# Minibinder substitutions against an Actinomycetes phosphoesterase

The target, a phosphoesterase from Actinomycetes: MADDSTSAFRAGQTALIVRIPEAEPSVRGWRERLDPSAQAGVPAHITVLFPFLDESRIDTLVHSALADVLGSHQAFDLRFESFGRLPGVLYLVPEPDMQVRQLTEAIADRWPEAPPYGGRFTEIIPHLTIAQGQEGTVLEKIEADLAGSLPFTSHVASVELIVHDGVKWQERASFALGE

The starting 64-residue minibinder: MELTEEQEEFLEEVIKVGEEHGMKNLVEKTINIFPFGMTEEQLKKLREIWKKEVEEMIKEKEKQ

In silico complex, binder last:
Amino acid sequence: MADDSTSAFRAGQTALIVRIPEAEPSVRGWRERLDPSAQAGVPAHITVLFPFLDESRIDTLVHSALADVLGSHQAFDLRFESFGRLPGVLYLVPEPDMQVRQLTEAIADRWPEAPPYGGRFTEIIPHLTIAQGQEGTVLEKIEADLAGSLPFTSHVASVELIVHDGVKWQERASFALGE
Amino acid sequence: MELTEEQEEFLEEVIKVGEEHGMKNLVEKTINIFPFGMTEEQLKKLREIWKKEVEEMIKEKEKQ
């Protein structure tokens, strides 16, 4: 089992994520073995924004602003019917991806001091990571194992703030989307 | 956000290869999906795999 204390995450880092519980029956076992975020305690998810503000910056005004910004966006459905691949990485592709992109953009616009991935990206590509650091033959086996689990849908009704406590990511708050 | 030296080296390598070989989509996806939180050992493994597979992609592109 990987040692979570050796990850590059540090205490006080935060992220905003959407949980995808419908993916868990199929991806949980693979993610726990092969995805550093799962090894650090994050459930199956799509990242809305990482890094967000340091924990010390998230006071009641920021919390209320998050509730207001996120609450102005309607809940939506995602469909997962295909895999995405990069060298060494396998992920699930959410469709449509526009509502997730809009959540990321709304948060980034409100807190320009927390641009997506520190401002290194020009494009937002929503994804649910399954495995990282694996040869293509291993990724093919995972795809074959999971093929019968697709397609599935997920209803996204909230965004979660997670905080790294120095060992693992912990959910700190959940922000409802509009109905 | 602070990246480790190995993370910065990998991202610089990804960008350089993409510019040299016109692989903008690969670069954008790699940077966007880049797994923050990897240990140094995990990152070294990913870099080796990434490099090997990208070299194969370059060879396939050059056959045309």

The binder's second helix lies against the target's R120 to I125 loop. The following binder loop reaches target L86, Y91, H127, F50 and Y117, and the third helix covers target P87, G88 and G133 to G136. All structures and effects on binding described here are computed, and none has been tested experimentally.

## G37->L

G37->L weakens predicted binding. The binder's loop glycine only grazes the target, whereas leucine packs against target F9, S37 and F50. Binder N32 loses its hydrogen bond to the target's I125 backbone, so the added bulk may shift the loop.

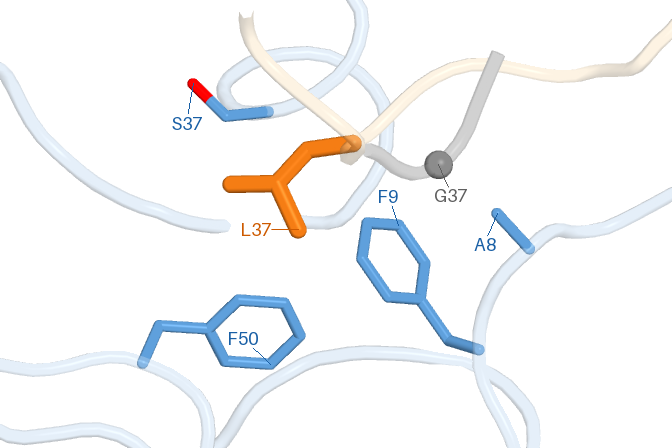
G37->L near target F9, S37 and F50, with the old side chain gray, the new one orange and target residues blue. The close-ups each come from a single predicted structure, whose polar contacts are dashed; the text counts only contacts that most of the models share.

## I33->D and E53->F

Predicted affinity falls sharply with I33->D and E53->F, and no reliable pose emerges. Binder I33 normally rests on target L86, Y91 and H127, a largely nonpolar patch where charge is probably costly. Helix 3 also gives up E53, which hydrogen-bonds to the target's G136 backbone. Either change could be responsible.

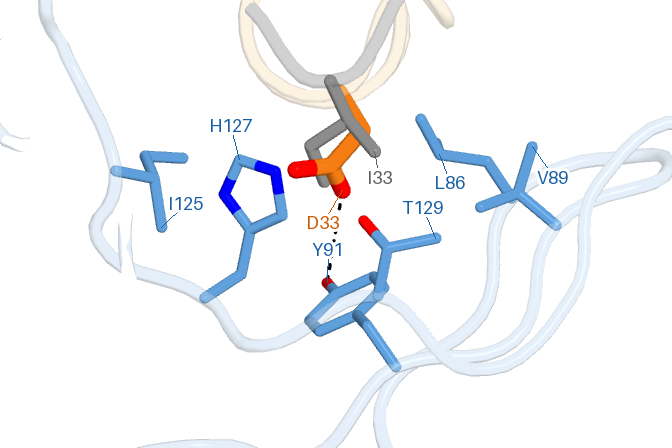
I33->D beside target L86, Y91 and H127.

## E28->R

With E28->R, predicted affinity rises, and this candidate becomes the best design so far. The helix 2 glutamate hydrogen-bonds to target T122 but sits near the equally negative E123. Arginine forms a salt bridge with E123 and packs against it and target I125. Turning repulsion into attraction likely explains the gain.

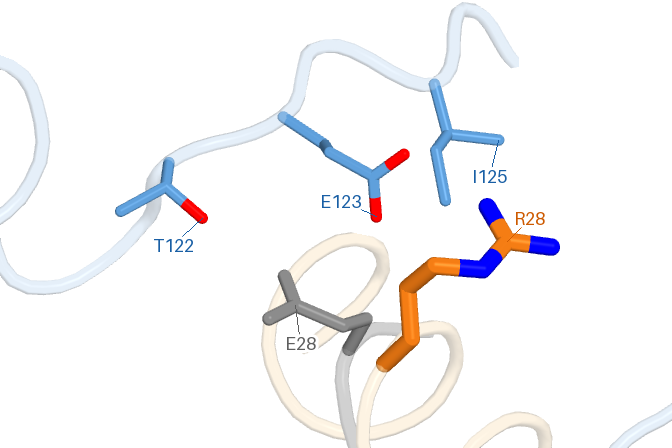
E28->R near target T122, E123 and I125.

## F36->Y, W50->Q and M57->V

Combining F36->Y, W50->Q and M57->V makes predicted binding much weaker. The loop tyrosine keeps phenylalanine's contacts with target F50 and Y117. In helix 3, glutamine still touches target P87 and hydrogen-bonds to its backbone, but valine loses contact. Reduced nonpolar cover over P87 is a plausible cause, though no substitution is isolated.

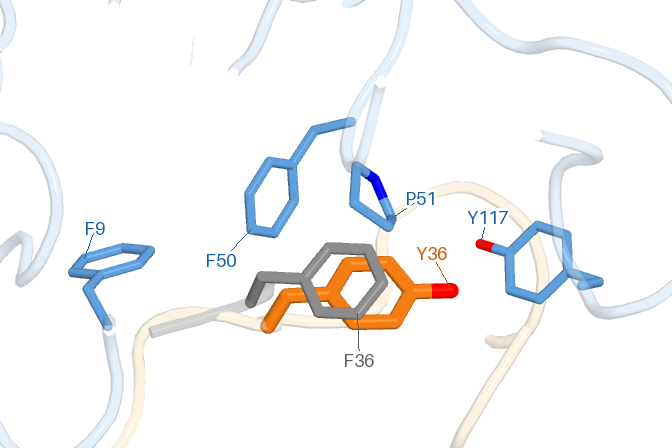
F36->Y beside target F50 and Y117.

## P35->L and E40->A

The pair P35->L and E40->A lowers predicted affinity. Leucine retains the loop proline's contact with target Q132 and adds T129, while binder position 40 makes no lasting contact either way. The contacts do not explain the decline, although proline's rigidity may matter.

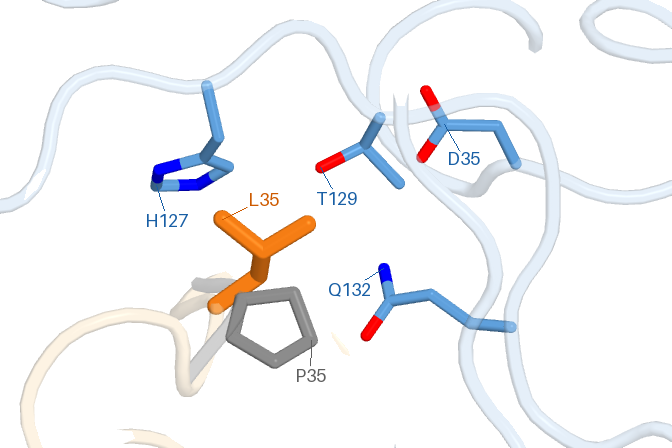
P35->L near target T129 and Q132.

## K45->N and L46->W

Predicted binding is stronger with K45->N and L46->W, and both helix 3 substitutions are carried forward. Asparagine preserves lysine's hydrogen bond to the target's G133 backbone. Tryptophan keeps leucine's packing on target G88 and G133, adds V89 and hydrogen-bonds to the P87 backbone. Its broad ring and NH donor appear to suit this surface, but asparagine may also contribute.

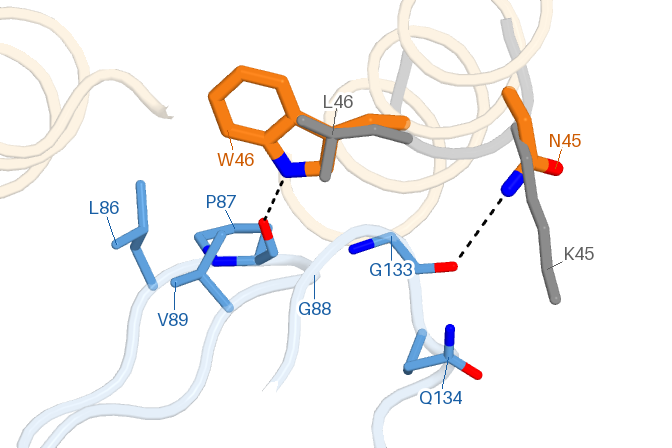
K45->N and L46->W near target P87, G88, V89 and G133.

## L26->W

L26->W causes a large drop in predicted affinity. The helix 2 leucine packs on target P87, and tryptophan reaches L86 as well. However, binder I33, F34 and M57 lose contact with target I125, F121 and P87, respectively, suggesting that the ring crowds the interface.

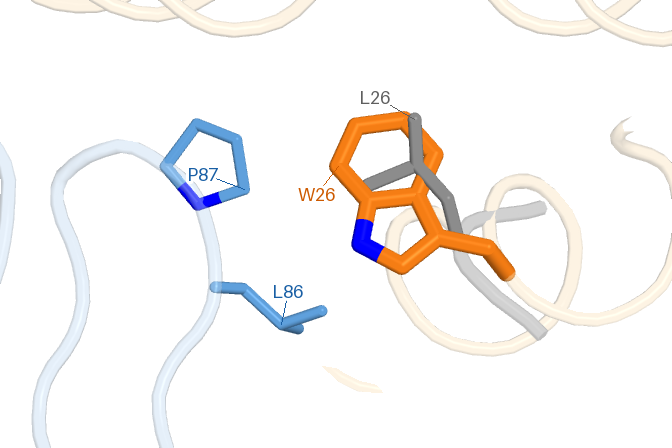
L26->W against target L86 and P87.

## F36->W

F36->W leaves predicted affinity about the same and is not kept. The larger loop residue retains target F50 and Y117, reaches F9 and W169, and hydrogen-bonds to T47. Why these additions bring no gain is unclear.

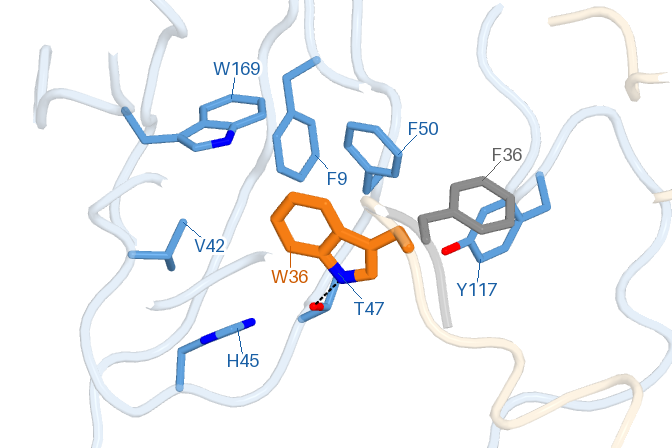
F36->W among target F9, T47, F50, Y117 and W169.

## Q7->L

Predicted binding barely changes with Q7->L, so the best design so far stands. Neither side chain at this helix 1 position touches the target consistently. Elsewhere, binder F34 gains contact with target Y117 while binder E8 loses its salt bridge to target R120.

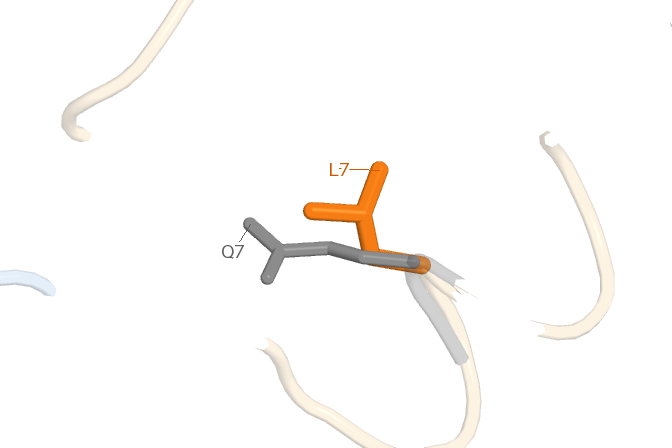
Q7->L, with no target residue close enough to draw.

## M1->N, I49->F and E53->F

Together, M1->N, I49->F and E53->F give far weaker predicted binding and no dependable pose. They replace the binder's terminal methionine on target F50 and P51, and its helix 3 residues along target G133 to G136. Phenylalanines may be too bulky there. Both candidates carrying E53->F lose their pose, but neither tests it alone.

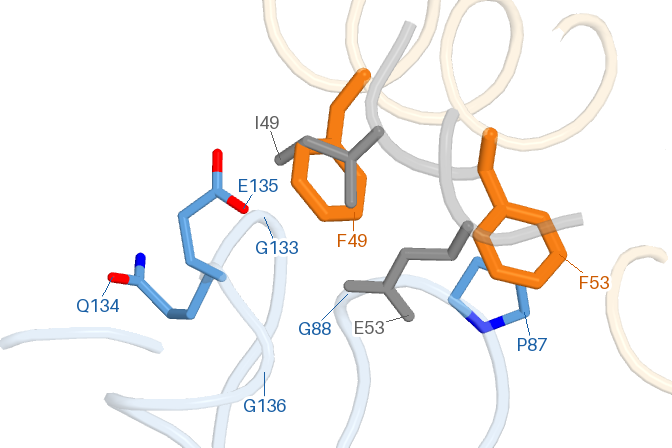
I49->F and E53->F near target P87 and G133 to G136.

## L11->E

L11->E has no clear effect on predicted affinity and is set aside. The helix 1 leucine just brushes target R120, whereas glutamate forms a salt bridge with it. Binder E8 loses its own bridge to R120, so one pairing seems simply to replace another.

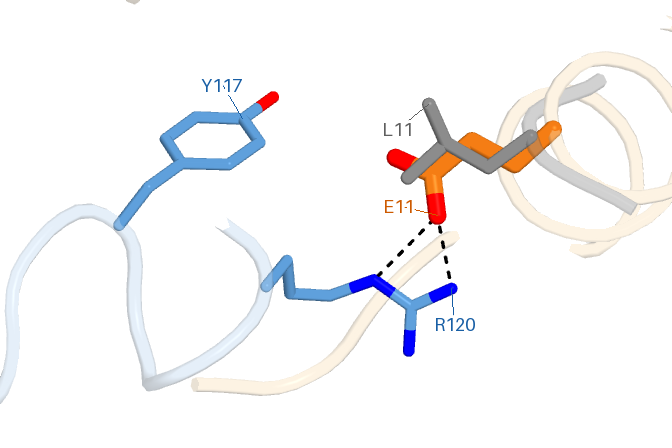
L11->E near target Y117 and R120.

## E8->D

Predicted affinity holds steady with E8->D, which is not retained. The shorter acid in helix 1 still bridges to target R120, suggesting some tolerance for side-chain length.

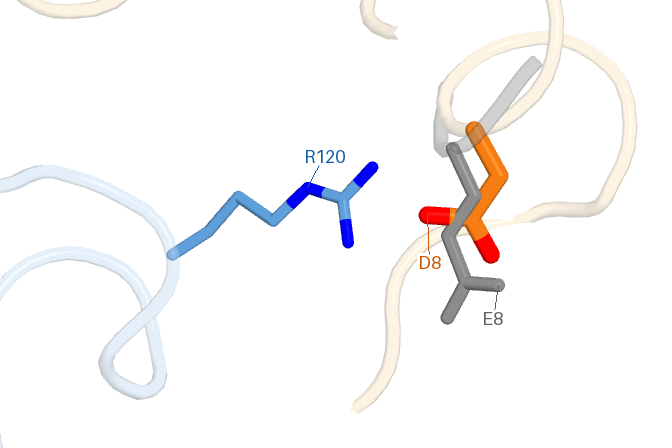
E8->D beside target R120.

## I31->G, N32->Q and I33->F

I31->G, N32->Q and I33->F jointly weaken predicted binding. At the end of helix 2, glycine gives up most of isoleucine's contact with target F121, while glutamine extends to target Y117 and I124. Phenylalanine keeps target L86, Y91 and H127 but trades I125 for V89 and a backbone hydrogen bond to Q132. Lost F121 packing or glycine's poor helix propensity may outweigh the additions.

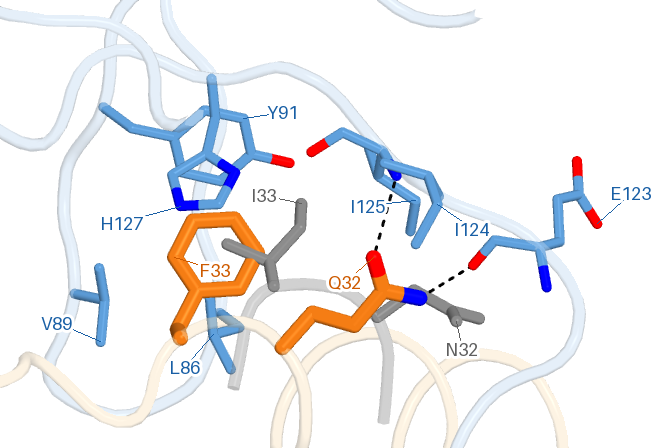
N32->Q and I33->F near target L86, Y91, I125 and H127.

## W46->F and I58->K

Predicted affinity falls with W46->F and I58->K, both in helix 3. Phenylalanine still packs on target G88 and V89, but loses G133 and cannot donate the hydrogen bond to the P87 backbone. Binder position 58 stays clear of the target, making tryptophan's removal the likelier cause.

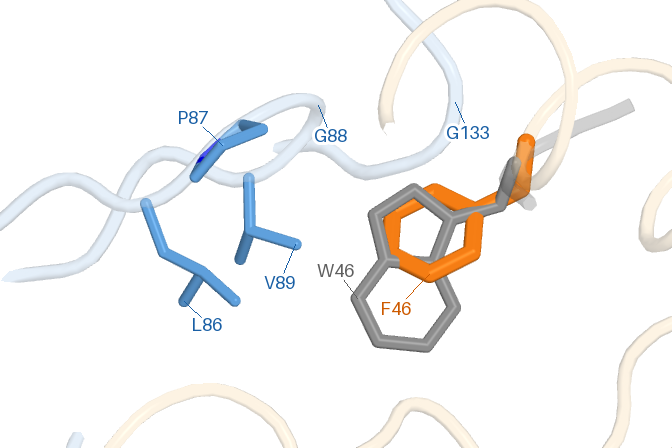
W46->F near target P87, G88, V89 and G133.

## T30->F and P35->L

With T30->F and P35->L, predicted binding is weaker. Binder position 30 in helix 2 only skims target L86 either way, and leucine keeps proline's contact with target Q132. Binder I33 and F34 slip off target I125 and F121. The repeated decline with P35->L suggests that proline shapes the loop, though it is never changed alone.

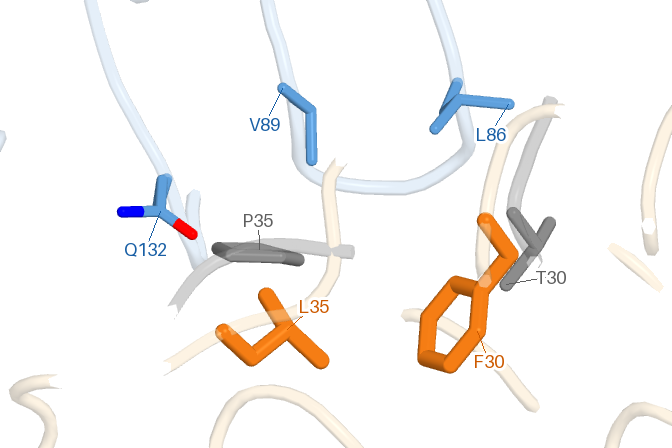
T30->F and P35->L near target L86, V89 and Q132.

## Q7->L, F34->L and F36->W

Q7->L, F34->L and F36->W raise predicted affinity, and this candidate becomes the best design so far. Binder L7 lightly touches target Y117. In the loop, L34 keeps phenylalanine's contact with target F121 and adds Y117. Binder W36 leaves Y117 for a pocket of target F9, A15, V42, H45, T47, F50 and W169, hydrogen-bonding to T47.

Neither Q7->L nor F36->W helps alone. The smaller residue at 34 may let tryptophan settle deeper, but F34->L is never tested separately.

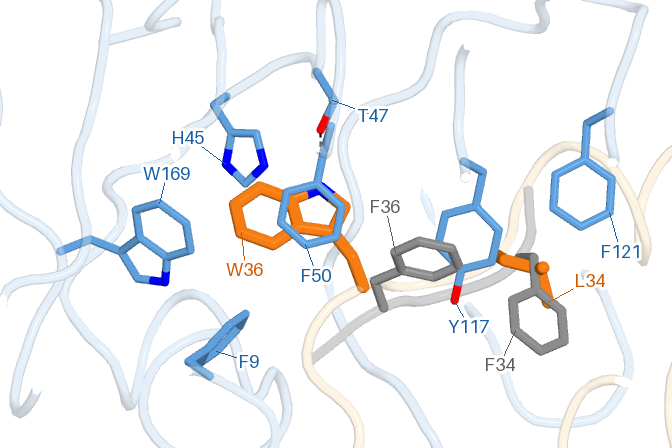
F34->L and F36->W among target F9, H45, T47, F50, Y117, F121 and W169.

## I31->P, N32->E and P35->F

Predicted affinity drops steeply with I31->P, N32->E and P35->F, and the pose shifts. Proline packs on target F121, which isoleucine was only grazing. Position 32 moves from target E123 and I125 to T47, Y117 and H127, and position 35 from target Q132 to F50, Y117 and R120. Binder I33 loses target L86 and Y91. Adding proline to helix 2 while removing it from the loop may distort this segment.

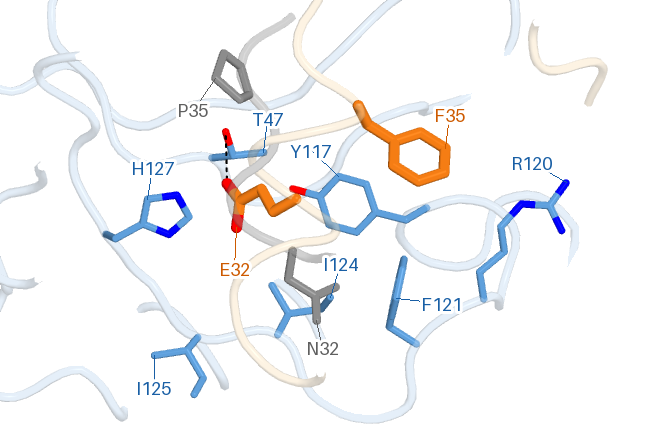
N32->E and P35->F near target T47, Y117, R120 and H127, with the old binder laid onto the new pose.

## K52->A

K52->A makes little difference to predicted binding and is not adopted. The helix 3 lysine only just reaches target E135 and alanine makes no steady contact, consistent with a peripheral position.

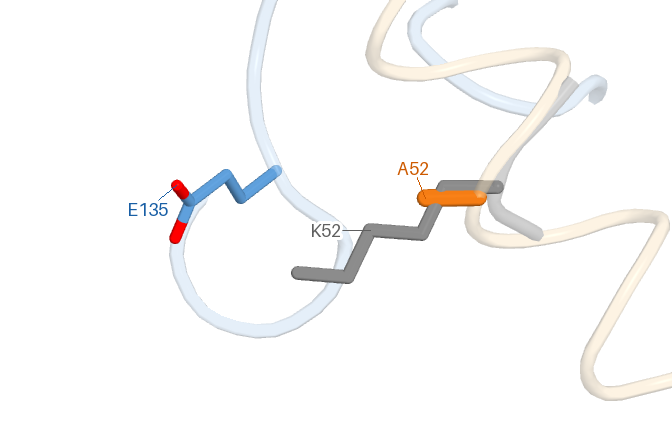
K52->A near target E135.

## The final design

The best design overall carries Q7->L, E28->R, F34->L, F36->W, K45->N and L46->W. Its modeled interface is confident, and its predicted binding is far stronger than the starting design's.

Its sequence: MELTEELEEFLEEVIKVGEEHGMKNLVRKTINILPWGMTEEQLKNWREIWKKEVEEMIKEKEKQ

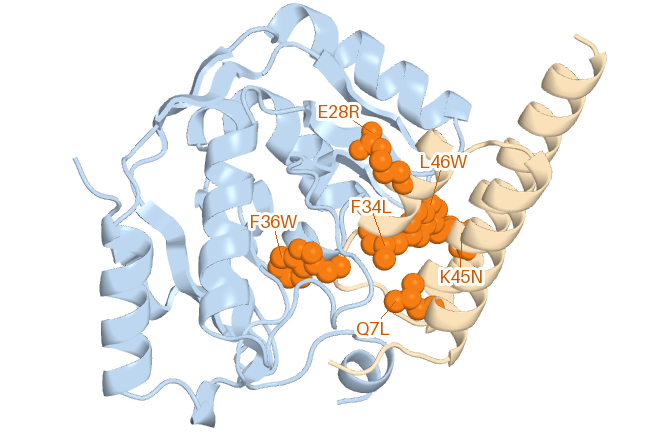
The final complex, with the target pale blue, the binder pale orange and side chains that differ from the start as orange spheres.

## What the target wants from a binder

The predictions favor a positive side chain at binder position 28, facing target E123, and tryptophan at 46, covering target G88 and V89 while hydrogen-bonding to the P87 backbone. In the binder loop, they favor tryptophan at 36 in the pocket by target T47 and W169, when accompanied by L34 and L7.

Other preferences rest mostly on combined substitutions. The models support keeping binder I33 on target L86 and Y91, proline at 35, and nonpolar L26, W50 and M57 around target P87. They also favor retaining N32 against target I125, and I49 and E53 along target G133 to G136. Binder positions 8, 11 and 52 tolerate the changes tried.

The predictions argue against extra bulk at 26 or 37, and less conclusively against charge at 33, phenylalanine at 53, or glycine or proline at 31. New contacts alone are a poor guide to predicted affinity, particularly when neighboring residues lose theirs.